Redesigning a minibinder for an HTH cro/C1-type protein

The target is an HTH cro/C1-type domain-containing protein from Alphaproteobacteria.

Target sequence: MKPQFVTTPSGEEMVLLSRADYDTLIDIAAEAEEDAADVAMFDARMADPEGREPLPQPVSEAILKQRVSLLKAIRLWRELGQQEVAAAAEISQGFLSDLENRKRKLTPDIARKLARVLDVPDRWLV

Starting binder sequence: MTREELLEAVAILADEAKTTKTGAFNVFDLLARLYFKDPELAERAFKAFVVRRKNLPKLVEEVEEIIEEDEQ

Every structure and binding outcome here is a computational prediction, and none comes from an assay.

1. Problem: The starting binder is our template, the best design so far. How would D29L change its interaction with the target? Solution: It is predicted to weaken it, so the template stays. Binder Asp29, on helix 2, forms salt bridges with target Arg45 and Arg52. Leucine has no charge to offer them, which may be why this candidate cannot be placed reliably on the target.

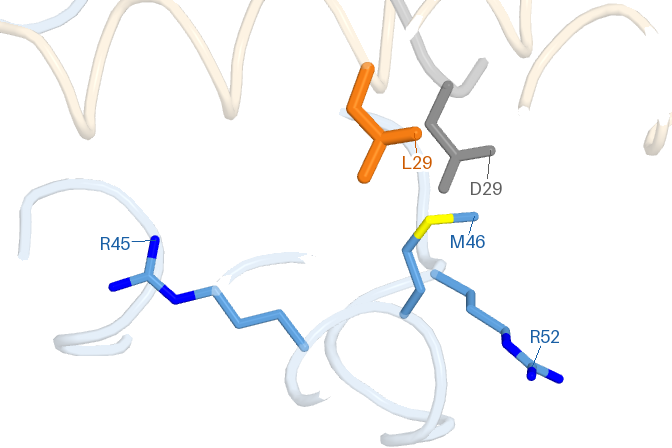
D29L near target Arg45, Met46 and Arg52, with the old side chain in gray, the new one in orange and target residues in blue. Dashes in these pictures mark polar contacts in a single prediction; the text goes by what most predictions agree on, which may be fewer bonds.

2. Problem: Does binding survive R53E intact? Solution: No, predicted binding weakens sharply, and we keep the template. Binder Arg53, in a loop, pairs with target Asp38. Glutamate would put one negative charge against another, a plausible reason why no convincing complex emerges.

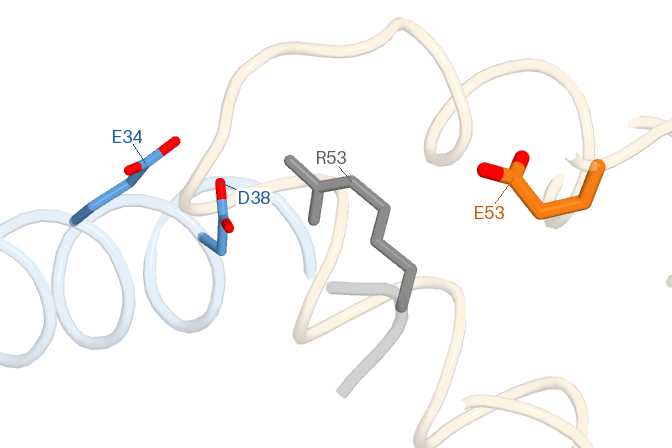
R53E laid onto the template's pose, beside target Glu34 and Asp38.

3. Problem: Our budget only covers variants that improve binding. Does V51K qualify? Solution: It doesn't; computed binding goes down. Binder Val51, on helix 3, rests against target Val39, whereas lysine only grazes it. Contacts shift elsewhere too, but a compact hydrophobic side chain seems to suit this neighbor better than a long, charged one.

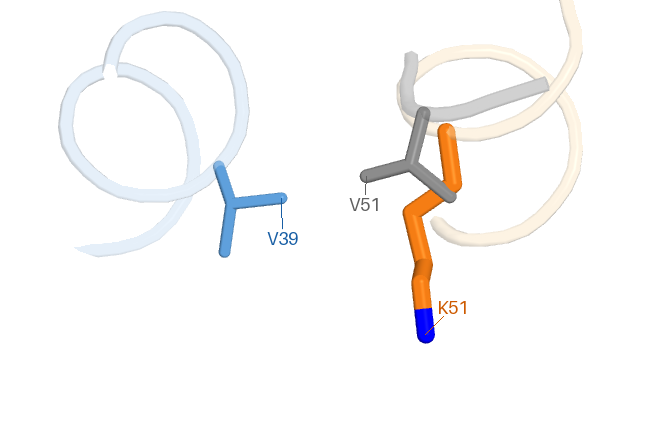
V51K next to target Val39.

4. Problem: If we make T22A and F46S, do we lose affinity? Solution: No, predicted affinity is about the same, so the template is unchanged. Binder Thr22, on helix 2, hydrogen-bonds to the backbone of target Val126, and binder Phe46, on helix 3, lies against target Phe42, Arg45 and Met46. Both smaller replacements hardly reach the target. The contacts do not explain why this costs so little.

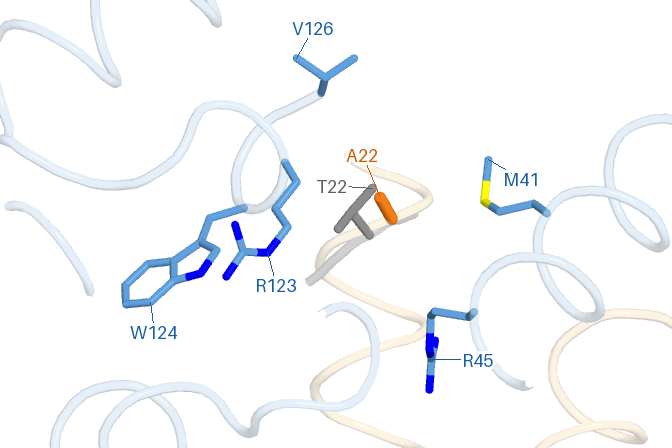
T22A among target Met41, Arg45, Arg123, Trp124 and Val126.

5. Problem: Would ordering V50K give us a better binder than the template? Solution: No, it is expected to be a worse one. Binder Val50, on helix 3, sits against target Asp38 and Phe42. Lysine keeps Phe42, reaches target Val39 and bridges to target Asp43, but binder Asn26 loses its hydrogen bonds to the target backbone. The new salt bridge may come at the expense of fit elsewhere.

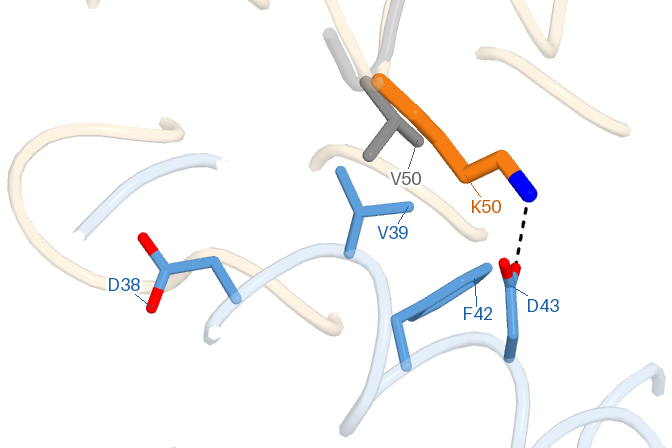
V50K with target Asp38, Val39, Phe42 and Asp43.

6. Problem: How would V51P change the interaction? Solution: It is predicted to weaken it greatly, so valine stays. Binder Val51 touches target Val39, while the proline candidate has no dependable bound position. Proline lacks the backbone hydrogen that helices use for bonding, so it probably distorts helix 3.

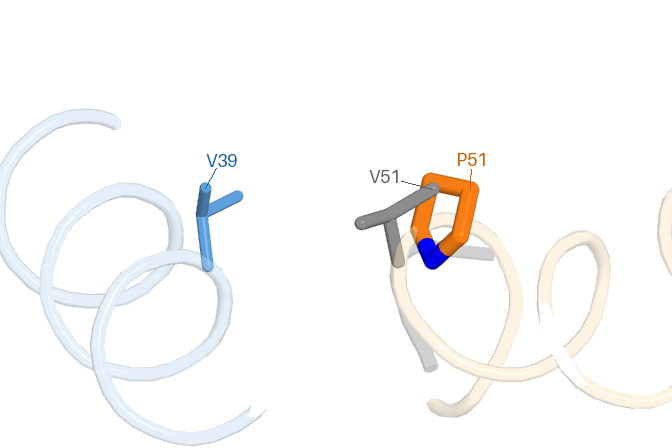
V51P next to target Val39.

7. Problem: Does binding come through K47V intact? Solution: No, modelled binding is far weaker, and the mutation is dropped. Binder Lys47, on helix 3, lies against target Phe42. With valine, the binder's placement becomes uncertain. A short side chain that branches near the backbone may both miss the aromatic ring and sit poorly in a helix.

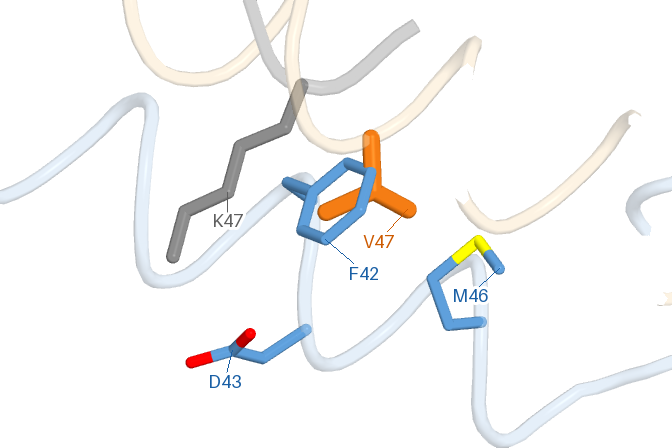
K47V laid onto the template's pose, with target Phe42, Asp43 and Met46.

8. Problem: We can only pay for improvements. Does E8R with L13I qualify? Solution: It doesn't; predicted binding falls steeply. On binder helix 1, Glu8 pairs with target Arg67 and Leu13 meets target Leu64. The candidate yields no trustworthy complex. Repulsion between arginines or isoleucine's different shape could be responsible, and this pair cannot separate them.

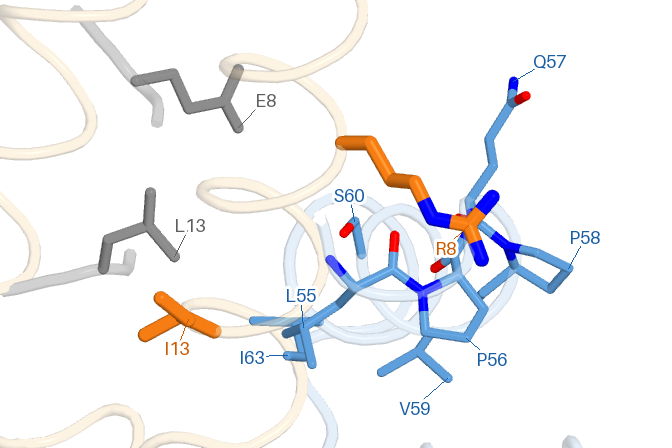
E8R and L13I laid onto the template's pose, with target residues including Leu55, Val59, Ser60 and Ile63.

9. Problem: If we make L30Y, do we lose affinity? Solution: No, we gain predicted affinity, and this candidate becomes the template. Binder Leu30, on helix 2, leans on target Pro54, and tyrosine keeps that partner. No new contact explains the gain, though aromatic rings often stack well against proline.

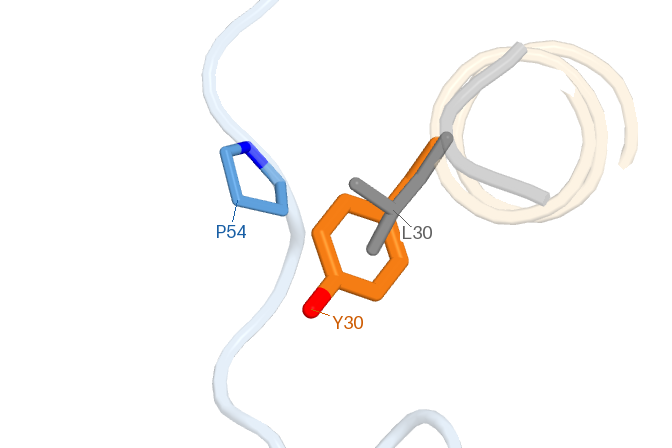
L30Y beside target Pro54.

10. Problem: Would ordering E8Q give us a better binder than we have now? Solution: No, the prediction is a roughly equivalent one, so glutamate stays. Binder Glu8 forms a salt bridge with target Arg67, while glutamine finds no lasting partner. That bridge appears dispensable, although removing a charge is a milder test than reversing it.

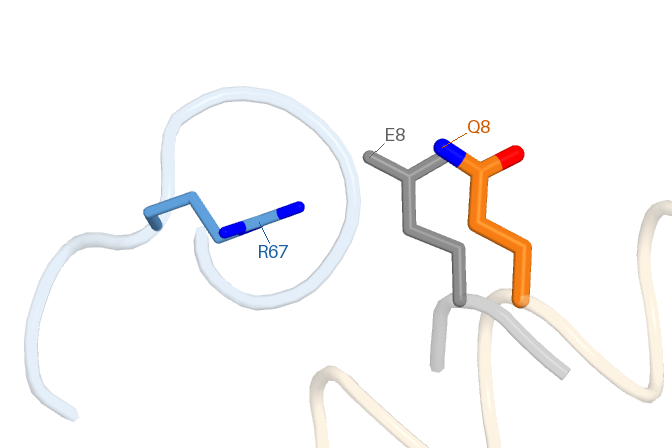
E8Q beside target Arg67.

11. Problem: How would K47I change the interaction with the target? Solution: It is predicted to weaken it severely, and the template stands. Where binder Lys47 rests on target Phe42, isoleucine leaves no reliable docked arrangement. Like valine, it is uncharged and branches near the backbone, which suggests that hydrophobicity alone is insufficient here.

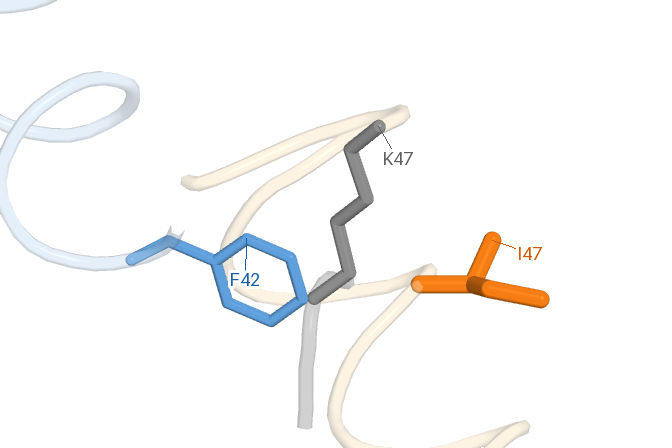
K47I laid onto the template's pose, beside target Phe42.

12. Problem: Does binding survive K54N intact? Solution: Yes, computed binding is essentially intact, but without a gain we keep lysine. In the template, binder loop residue Lys54 bridges to target Glu34 and Asp35, and asparagine holds neither. These bridges may be worth little, or new contacts with target Leu125 and Val126 elsewhere may compensate.

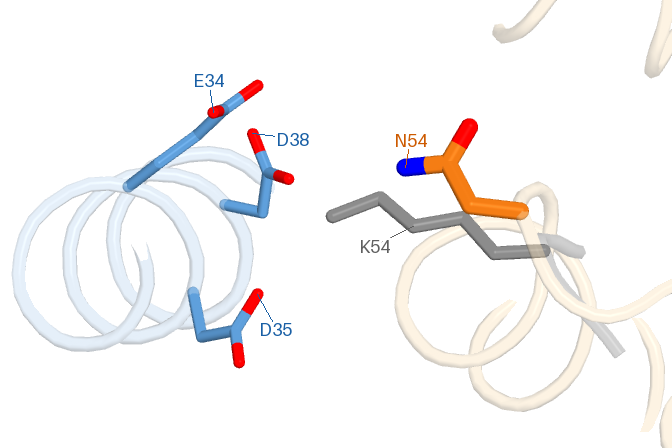
K54N near target Glu34, Asp35 and Asp38.

13. Problem: The budget is for improved binding only. Does T19Q qualify? Solution: It qualifies; predicted binding goes up, and T19Q joins the template. Binder Thr19, at the end of helix 1, touches target Arg102. Glutamine instead hydrogen-bonds to the backbone of target Leu99 and meets target Leu106. Its extra length probably brings a polar group within reach of that backbone.

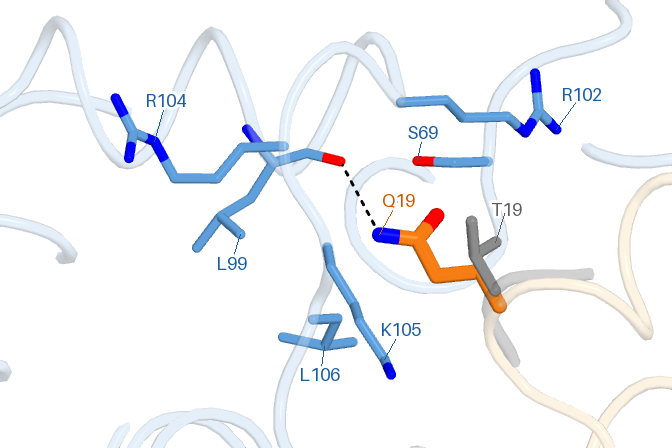
T19Q among target residues including Leu99, Arg102, Arg104 and Leu106.

14. Problem: If we make T22E, N26M and F46N together, do we lose affinity? Solution: No, modelled affinity rises, and all three enter the template. Binder Glu22 keeps threonine's backbone bond to target Val126, adding a salt bridge with target Arg123 and contact with target Met41. On helix 2, binder Met26 gives up asparagine's hydrogen bonds to the target backbone and nestles against target Leu55 and Trp124. Binder Asn46 retains only target Phe42 from phenylalanine's partners. Charge pairing and hydrophobic packing may both help, but no single mutation can take the credit.

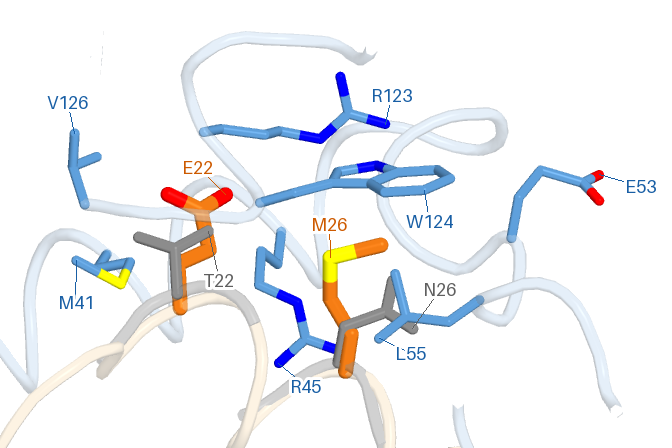
T22E and N26M among target residues including Met41, Leu55, Arg123, Trp124 and Val126.

15. Problem: Would ordering D29L with K47R give us a better binder? Solution: No, it is predicted to be far worse, and we leave the template alone. Binder Leu29 touches target Arg52 but loses aspartate's salt bridges to both it and target Arg45. Binder Arg47 keeps target Phe42 and adds a bridge to target Asp43. Given the first candidate, the lost acid is the likelier cause.

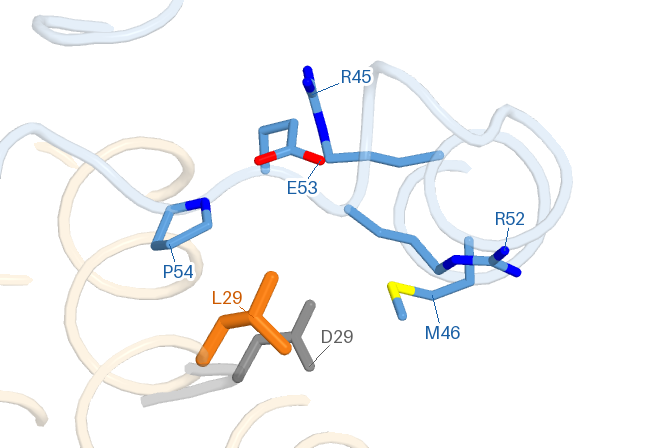
D29L near target Arg45, Met46, Arg52, Glu53 and Pro54.

16. Problem: How would D29L alone change the current template's interaction? Solution: It would weaken the modelled interaction greatly, so binder Asp29 stays. Its bridges to target Arg45 and Arg52 vanish, and leucine merely brushes Arg52. Binder Ile12 also loses target Ile63 and Leu64. This mutation is enough for a large loss by itself, supporting the idea that these arginines need an acidic partner.

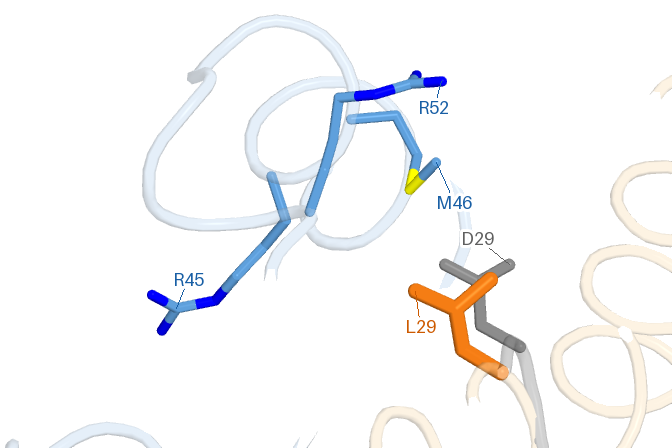
D29L beside target Arg45, Met46 and Arg52.

17. Problem: Does binding survive K47R and F49L intact? Solution: Yes, predicted binding improves, and both mutations are kept. Binder Arg47 preserves lysine's contact with target Phe42 and adds a salt bridge to target Asp43, offering the length and charge that valine and isoleucine lack. Binder position 49, also on helix 3, has no persistent target contact before or after. Arginine is the more visible explanation, but leucine could contribute through the binder's own fold.

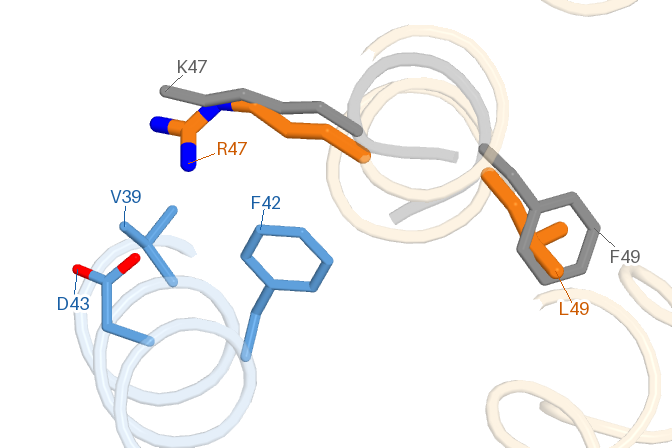
K47R and F49L with target Val39, Phe42 and Asp43.

The best design overall carries T19Q, T22E, N26M, L30Y, F46N, K47R and F49L. It is predicted to bind far better than the starting binder, with a confidently modelled interface.

Final binder sequence: MTREELLEAVAILADEAKQTKEGAFMVFDYLARLYFKDPELAERANRALVVRRKNLPKLVEEVEEIIEEDEQ

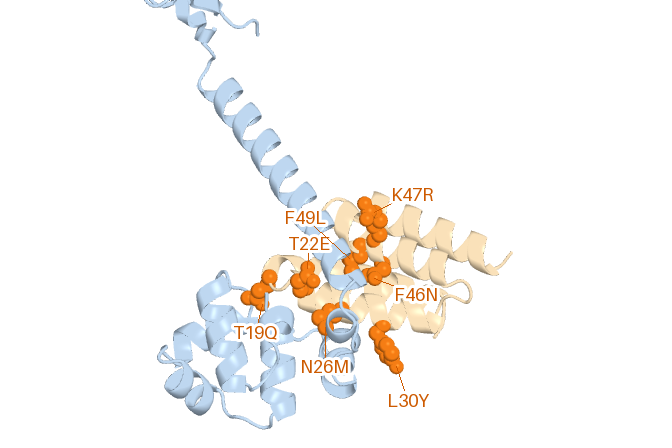
The final complex, with the target in pale blue, the binder in pale orange and the side chains changed from the start as orange spheres.

The predictions favor a binder that matches this target's charges patch by patch. The clearest case is an acid at binder position 29, facing target Arg52 and Arg45. In the final model, binder Asp29 pairs with the former and binder Glu22 with the latter. Along the target's acidic helix, long positive side chains are favored: binder Arg53 meets target Glu34 and Asp38, while binder Arg47 spans target Phe42 and Asp43.

Around these pairs, the predictions favor tyrosine at binder position 30 against target Pro54, and glutamine at 19 reaching the target backbone at Leu99 and Arg104. Compact valines do better than lysine at binder positions 50 and 51. Binder Met26 lies against target Leu55 and Trp124, though its support, like that for Glu22, comes from a combined change. Binder Ile12, Leu13 and Leu31 supply hydrophobic cover for target Leu64, but none is tested alone.

The predictions argue against leucine at binder position 29, a negative charge at 53, valine or isoleucine at 47, and proline at 51. They also favor judging each salt bridge in its setting: those at binder positions 8 and 54 can each go at little predicted cost, while the candidate that adds one at 50 is expected to bind worse.